# Mutating a nanobody against barstar

The surface this nanobody covers is mostly helical, with acidic side chains and a few arginines set around hydrophobic residues. It belongs to barstar, an inhibitor of the ribonuclease barnase, here from Actinomadura coerulea.

Target sequence: MTSPPHWLTLTSDPVPGAVDGHACRTRAAFFHEAARALDLPDYFGHNWDALLDCLRDLDQPALTVARADELLAEEDPRDLAILLEILAEREVPTTFAAAPERMPVLRTRLAAALP

Starting nanobody: QVQLVESGGGLVQAGGSLRLSCAASGRAFSTLSFGWFRQAQGKEREFVATISSSGGSTYYTNSVKGRFTISRDDATNTVYLQMNSLKPEDTAIYYCAATYSDDPVTIKGGSDLAYWGQGTQVTVSS

Computed backbone of the complex, before any changes:
């Protein structure tokens, strides 16, 4: 990946208040944490179409993920690609953080998941 | 953002064939599952066929099994519905829809799918 899209920031700096990628290695865990972090409504259906729909309705949503190298790491790579596509639709300001030694792993996964 | 545009509809005699196309714009084609739905005049929209994001799983409503085939071409970002042995009962507006779900139960329900096309008319004369 030569450069990330403008809505996506990669950092090795600490990111307080972030969704923890280590806790979100699966799709189900990610939806649970995202619902809390984005304050999604109780009727959120815990699927990708529902997340897109909720993001369309939020005022100025933003997402920060710590240990982002682990985000959805137990799932098929398609799931990370879907998440990035959904965030791209609204250009949701997104920060992915990873330790310096894990940044190459994160960048490799992002290169495969972004077009 | 994904946009879906259907084409290929028209007038055809019973027993004939048509191929519908659904052109998808945007870079997410390979992450999407697609479905065809139809709505006859005065009736509710109903599920016709679906194809998974990989193309490996297809499902059809019973009334079209053996006559209709859904397919996808990732090189051209296009989904097709080949309709053979057409009957007057197949007359409807046909809609393409796209979803991030591969679950056919969710797709058959036909509500809350991420993207919808505007539809193309198919008319089968007796």
């Amino acid at each position: 990946m030569t450069s990330p899209p403008h809505w996506l920031t990669l950092t090795s700096d600490p990111v307080p208040g972030a969704v923890d990628g280590h806790a979100c290695r699966t799709r189900a865990a990610f939806f649970h944490e995202a619902a809390r972090a984005l304050d999604l409504p109780d009727y959120f259906g815990h699927n990708w179409d529902a997340l897109l729909d909720c993001l369309r309705d939020l005022d100025q949503p933003a997402l920060t993920v710590a240990r982002a190298d682990e985000l959805l790491a137990e799932e098929d790579p398609r799931d990370l690609a879907i998440l990035l596509e959904i965030l791209a639709e609204r250009e949701v300001p997104t920060t992915f953080a990873a330790a310096p030694e894990r940044m190459p792993v994160l960048r490799t996964r992002l290169a495969a998941a972004l077009p | 953002q994904v946009q879906l545009v259907e084409s290929g509809g028209g007038l055809v005699q019973a027993g004939g064939s048509l191929r519908l196309s659904c052109a998808a714009s945007g870079r997410a084609f390979s992450t999407l599952s697609f479905g065809w739905f139809r709505q006859a005049q005065g009736k509710e929209r109903e599920f016709v066929a679906t194809i998974s994001s990989s193309g490996g799983s297809t499902y059809y409503t019973n009334s079209v099994k053996g006559r209709f085939t859904i397919s996808r071409d990732d090189a051209t970002n296009t989904v097709y519905l080949q309709m053979n042995s057409l009957k007057p009962e197949d007359t409807a507006i046909y809609y393409c829809a796209a979803t991030y779900s591969d679950d056919p139960v969710t797709i058959k329900g036909g509500s809350d799918l991420a993207y919808w096309g505007q539809g193309t008319q198919v008319t089968v004369s007796s």

All structures and outcomes here are computed, and none has been confirmed by experiment. Numbering runs sequentially along each chain, without an antibody scheme. Mutated positions are the binder's, and their contact partners are barstar's. Each mutant is built on and compared with the working design, the best so far.

## 1. D102T/Y115D

In CDR3, D102 forms a salt bridge with R78, while Y115 rests on L52 and hydrogen-bonds to E89. D102T/Y115D is predicted to weaken binding and is dropped. T102 only grazes R78, and D115 pairs with R56 instead. One new salt bridge apparently cannot replace the old bridge and the tyrosine's contacts.

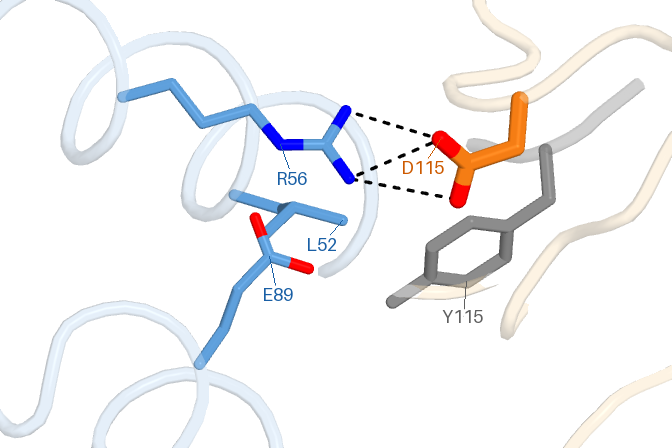
Y115D near barstar's L52, R56 and E89, with the old side chain gray, the new one orange and target residues blue. Each close-up shows one of several predicted models, with close polar atoms joined by dashes; some don't hold up in repeat predictions, and the text doesn't count them.

## 2. S30R/T106Y

Neither S30 in CDR1 nor T106 in CDR3 touches barstar consistently. For predicted binding, S30R/T106Y is highly beneficial, and it becomes the working design. R30 stays clear, but Y106 lies against D49 and hydrogen-bonds to it. Tyrosine's longer reach is a plausible cause, though neither mutation is tested alone.

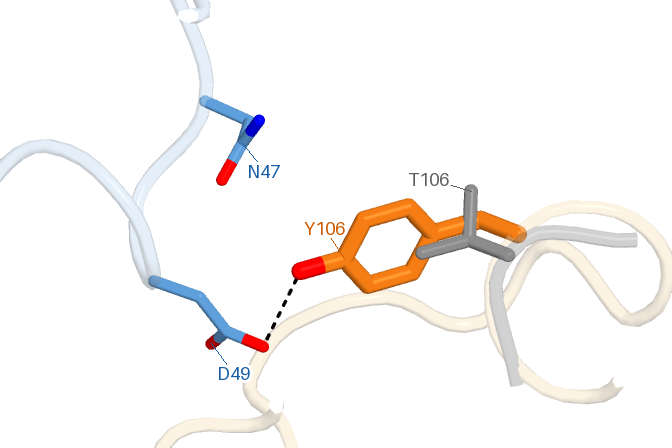
T106Y near barstar's N47 and D49.

## 3. R27K/T99V

CDR1's R27 leans on P115, and CDR3's T99 hydrogen-bonds to D49. My read on R27K/T99V is a large loss in predicted affinity, so it is discarded. The mutant has no reliable placement on barstar. Valine resembles threonine in shape but lacks the hydroxyl for D49, which may matter.

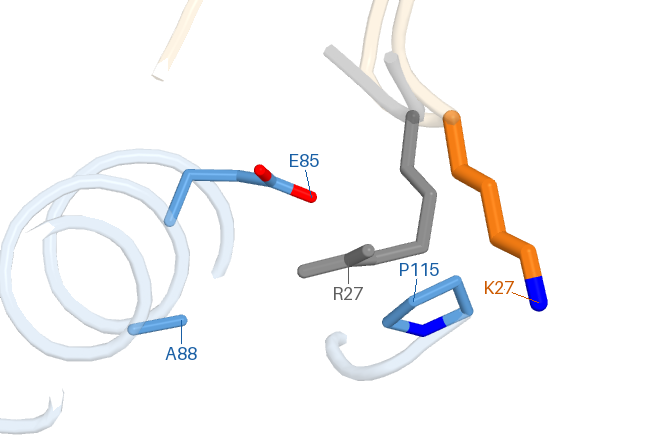
R27K, laid onto the earlier pose, near barstar's E85, A88 and P115.

## 4. T31L/Y100W

T31 in CDR1 touches I82, and Y100 in CDR3 sits against W48, I82 and I86. Both backbones hydrogen-bond to R78, and Y100's also to D49. The T31L/Y100W variant is a keeper, predicted to bind better. The backbone bonds persist, L31 adds A81, and W100 adds packing against D49 and E85. The larger side chains probably cover this hydrophobic patch more fully.

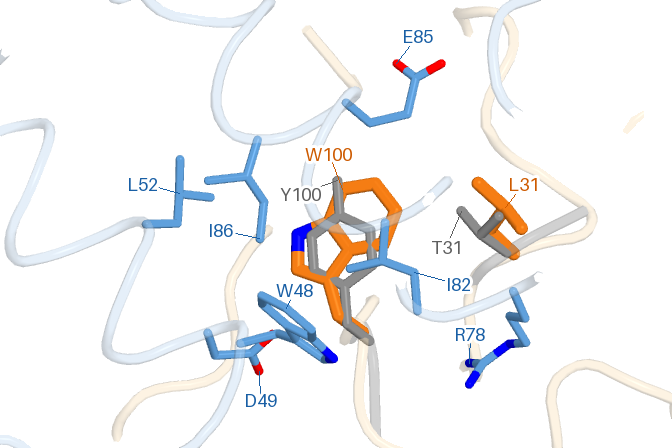
Y100W and T31L near barstar's W48, R78, I82, E85 and I86.

## 5. S53G/Y106W

CDR2's S53 hydrogen-bonds to R78, while Y106 lies against N47 and D49, bonding to the latter. Bearing S53G/Y106W, the binder is expected to bind less strongly, so the working design stands. G53 scarcely reaches R78, and W106 makes no lasting contact. Both mutations remove a bonding hydroxyl, and either could be responsible.

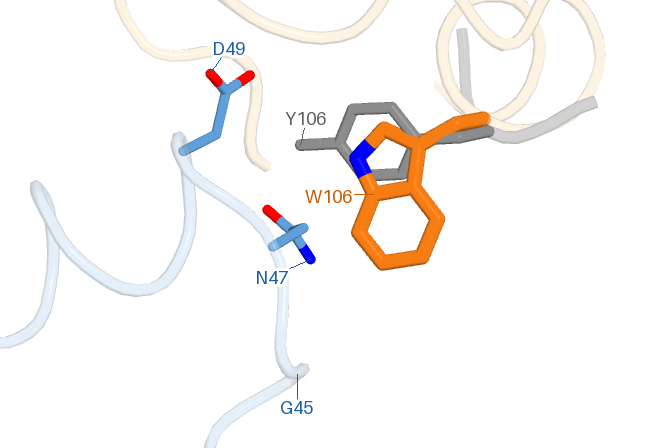
Y106W near barstar's G45, N47 and D49.

## 6. T99S/S101N/D112I

Within CDR3, T99 hydrogen-bonds to D49, which S101 and D112 only brush. The T99S/S101N/D112I complex is predicted to be tighter, and it becomes the working design. S99 keeps the bond, N101 hydrogen-bonds to N47, D49 and the W48 backbone, and I112 settles against D53. Y106 loses its hold on D49, and W100 its packing there. The new amide network and the removal of a negative charge near acidic residues probably outweigh those losses.

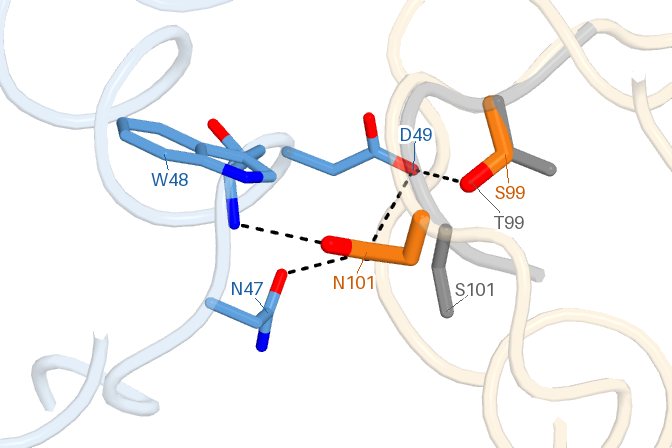
S101N and T99S near barstar's N47, W48 and D49.

## 7. R27P/Y106R

R27 touches P115, and Y106 now touches only N47. R27P/Y106R weakens predicted binding and is set aside. Both new residues keep the same partners, so the contacts do not explain the loss.

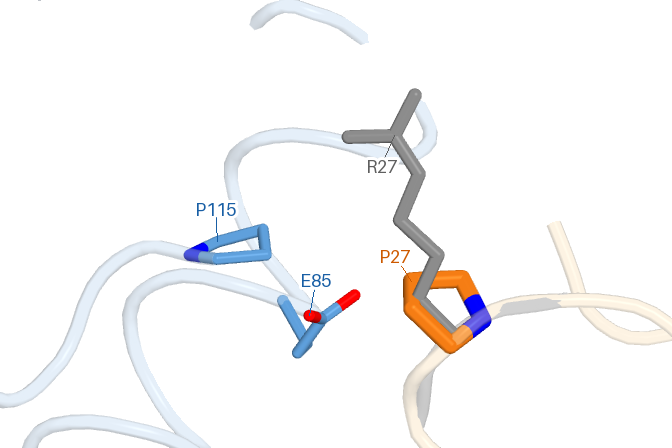
R27P near barstar's E85 and P115.

## 8. L113R/A114Y

In CDR3, L113 skims D49, and the A114 backbone hydrogen-bonds to R56. For modelled binding, L113R/A114Y is very harmful, and it is dropped. R113 gains a salt bridge with D53, but the R56 bond disappears, I112 leaves D53 and Y115 leaves L52. The added bulk may displace this stretch of loop.

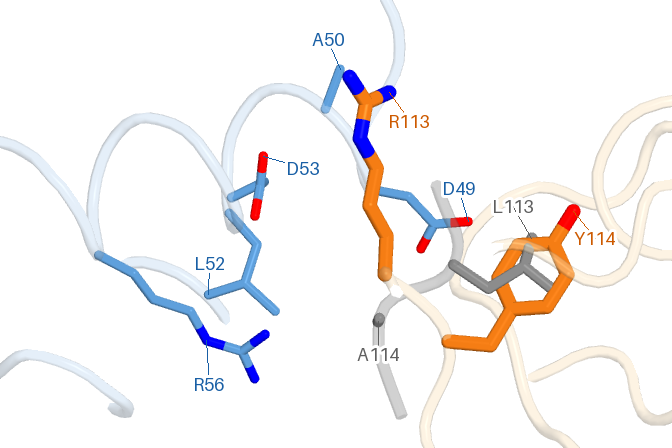
A114Y and L113R near barstar's D49, L52, D53 and R56.

## 9. L31Y/Y106S/I112V

L31 lies against R78, A81 and I82, Y106 against N47, and I112 against D53. I read L31Y/Y106S/I112V as a loss in predicted affinity, so nothing carries forward. Y31 and V112 keep their partners, while S106 falls out of contact. Losing N47 may contribute, though subtler changes in fit could too.

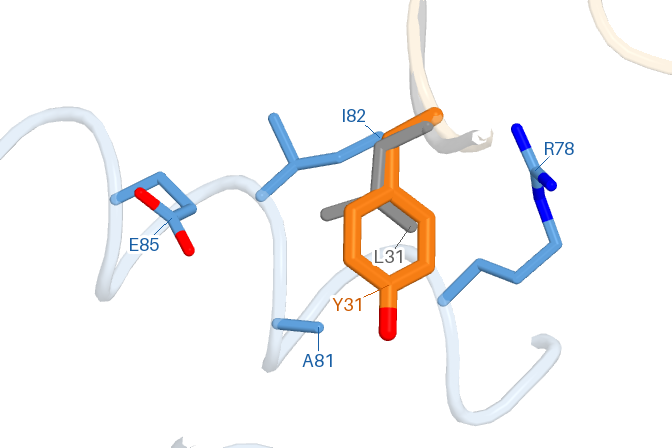
L31Y near barstar's R78, A81, I82 and E85.

## 10. S99Y/W100Y/D102Y

S99 bonds to D49, W100 covers the hydrophobic patch and E85, and D102 by now has no stable partner. The S99Y/W100Y/D102Y variant is one to drop, predicted to bind far worse. Y99 loses the D49 bond, Y100 misses E85, and Y102 gains nothing. N101 also lets go of N47 and W48, suggesting that a ring at 99 disturbs the neighboring network.

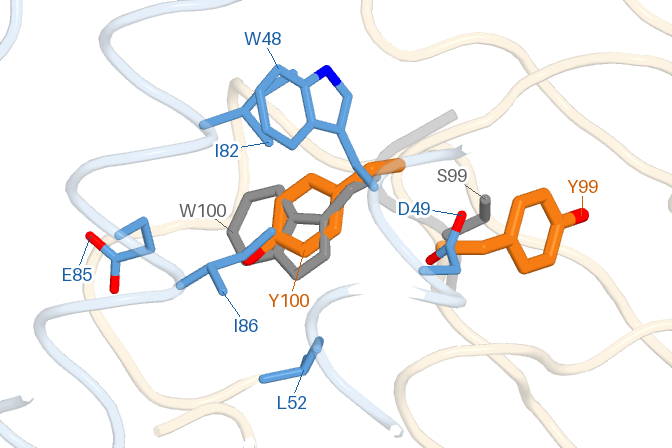
W100Y and S99Y near barstar's W48, D49, I82, E85 and I86.

## 11. N101E/L113F

N101 bonds to N47, D49 and the W48 backbone, while L113 hardly meets D49. Bearing N101E/L113F, the binder has weaker predicted binding and is not kept. E101 retains the W48 bond and forms a salt bridge with barstar's own R27, but loses the N47 and D49 bonds. F113 remains marginal, and I112 leaves D53. Unlike asparagine, charged glutamate cannot donate a side-chain hydrogen bond, a likely handicap beside D49.

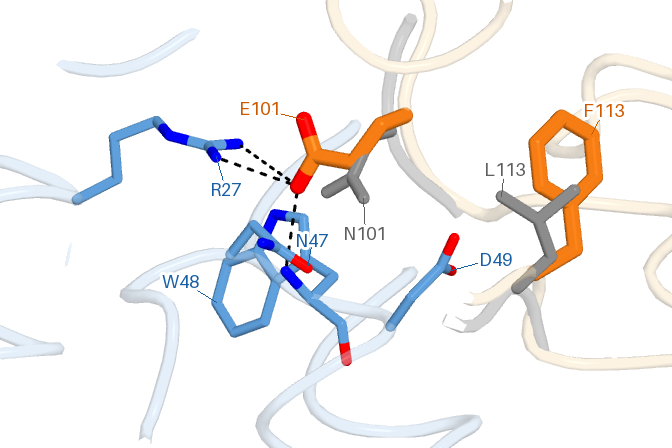
N101E and L113F near barstar's R27, N47, W48 and D49.

## 12. L31G/L113F/Y115R

L31 contacts R78, A81 and I82, L113 brushes D49, and Y115 spans L52 and E89. The L31G/L113F/Y115R complex is predicted to be much weaker, so the working design stays. No dependable pose emerges. Removing the leucine at 31 and the ring at 115 plausibly undermines two anchors at once.

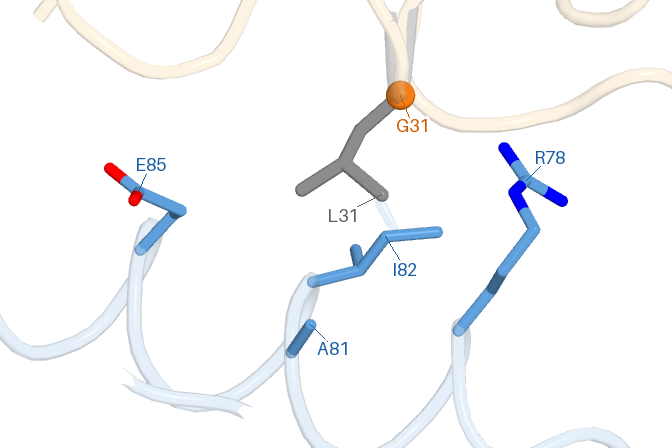
L31G, laid onto the earlier pose, near barstar's R78, A81, I82 and E85.

## 13. S99G/A114L

S99 bonds to D49, and the A114 backbone to R56. S99G/A114L greatly weakens predicted binding and is rejected. L114 keeps the backbone bond and adds packing with L52, D53 and R56. However, G99 cannot supply serine's bond, Y106 leaves N47 and I112 leaves D53. The missing hydroxyl and crowding at 114 are both suspects.

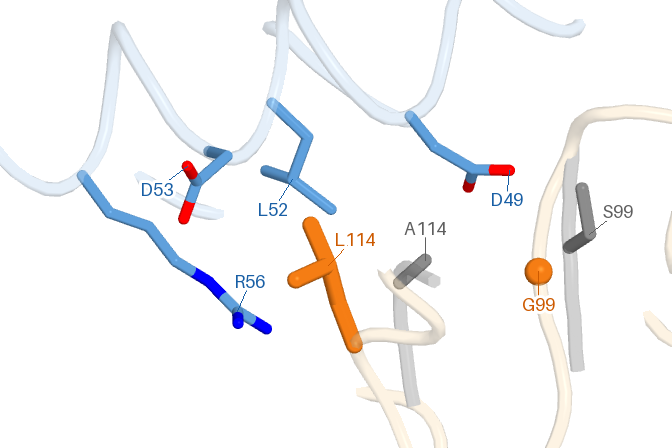
A114L and S99G near barstar's D49, L52, D53 and R56.

## 14. R27N/S99G/I112V

The binder's R27 touches P115, S99 bonds to D49, and I112 meets D53. For computed binding, R27N/S99G/I112V is very harmful, and it is discarded. V112 still reaches D53, but N27 loses P115 and G99 only grazes D49. Every mutant lacking a small hydroxyl side chain at 99 has fared far worse, which implicates that position without isolating it.

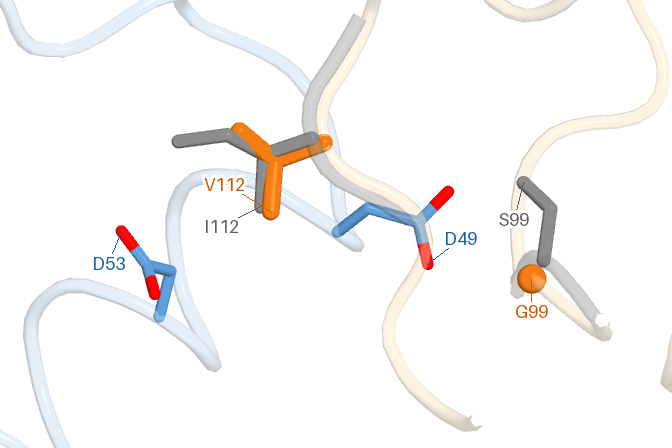
I112V and S99G near barstar's D49 and D53.

## 15. S53D/I112L/Y115R

The binder's S53 bonds to R78, I112 meets barstar's D53, and Y115 spans L52 and E89. My read on S53D/I112L/Y115R is a steep fall in predicted affinity, so it is not adopted. The new aspartate pairs with R78, and L112 keeps its partner. R115 forms a salt bridge with E89 but loses L52 and approaches the positive R56. Repulsion and lost packing may outweigh both bridges.

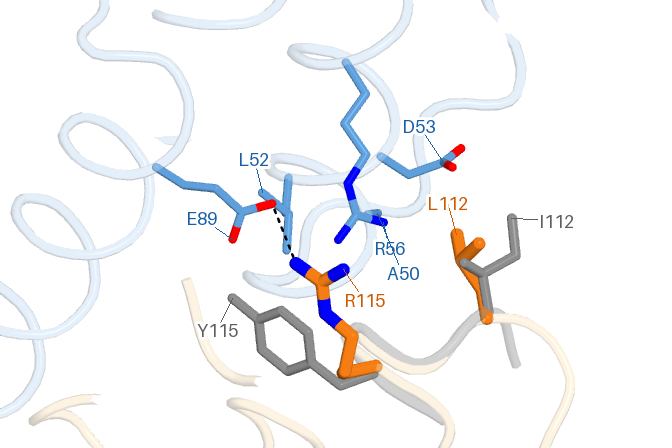
Y115R and I112L near barstar's L52, D53, R56 and E89.

## 16. A98P/N101G/Y106D

In CDR3, A98 skims D49, N101 holds its hydrogen-bond network, and Y106 touches N47. The A98P/N101G/Y106D variant is another to drop, with far worse predicted binding. P98 and D106 make no lasting contact, and G101 loses the network. I112, A114 and Y115 also lose partners, suggesting that proline and glycine reshape the loop.

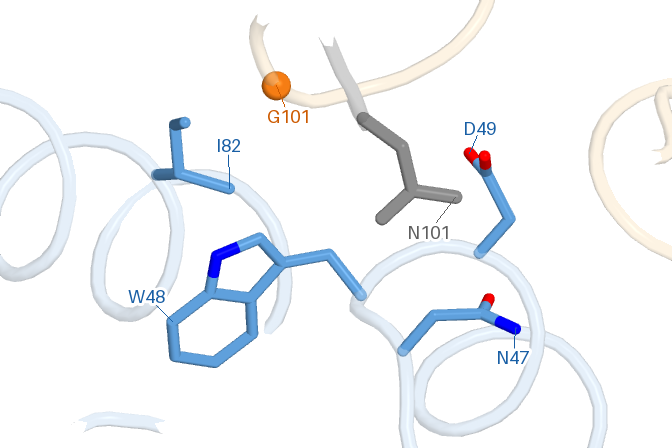
N101G near barstar's N47, W48, D49 and I82.

## What barstar wants from a binder

The best design is mutant 6, which carries S30R/T31L/T99S/Y100W/S101N/T106Y/D112I and is predicted to bind far better than the start, with a confidently modelled interface.

Final nanobody: QVQLVESGGGLVQAGGSLRLSCAASGRAFRLLSFGWFRQAQGKEREFVATISSSGGSTYYTNSVKGRFTISRDDATNTVYLQMNSLKPEDTAIYYCAASWNDDPVYIKGGSILAYWGQGTQVTVSS

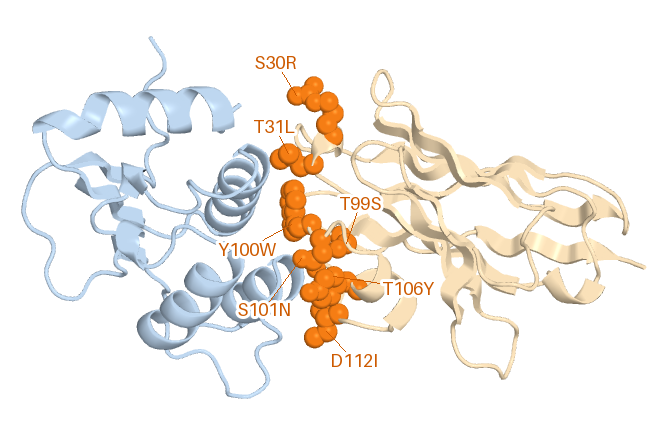
The final complex, with barstar pale blue, the nanobody pale orange and side chains that differ from the start as orange spheres.

Because mutations always come in groups, the preference at each position is an inference. The predictions favor tryptophan at binder position 100 and leucine at 31, covering barstar's W48, A81, I82 and I86. Around barstar's N47 and D49, they favor neutral hydrogen-bond donors, with serine or threonine at 99 and asparagine at 101, plus tyrosine at 106.

At the edges, they favor keeping the binder's R27 against P115, S53 bonded to R78, isoleucine at 112 against D53, a small alanine at 114 and tyrosine at 115 across L52 and E89. They disfavor glycine at contact positions, bulk at 99 or 114, and charge at 101 or 115. Above all, avoid trading established packing and hydrogen bonds for a salt bridge: every mutant that gains one here is predicted to bind worse.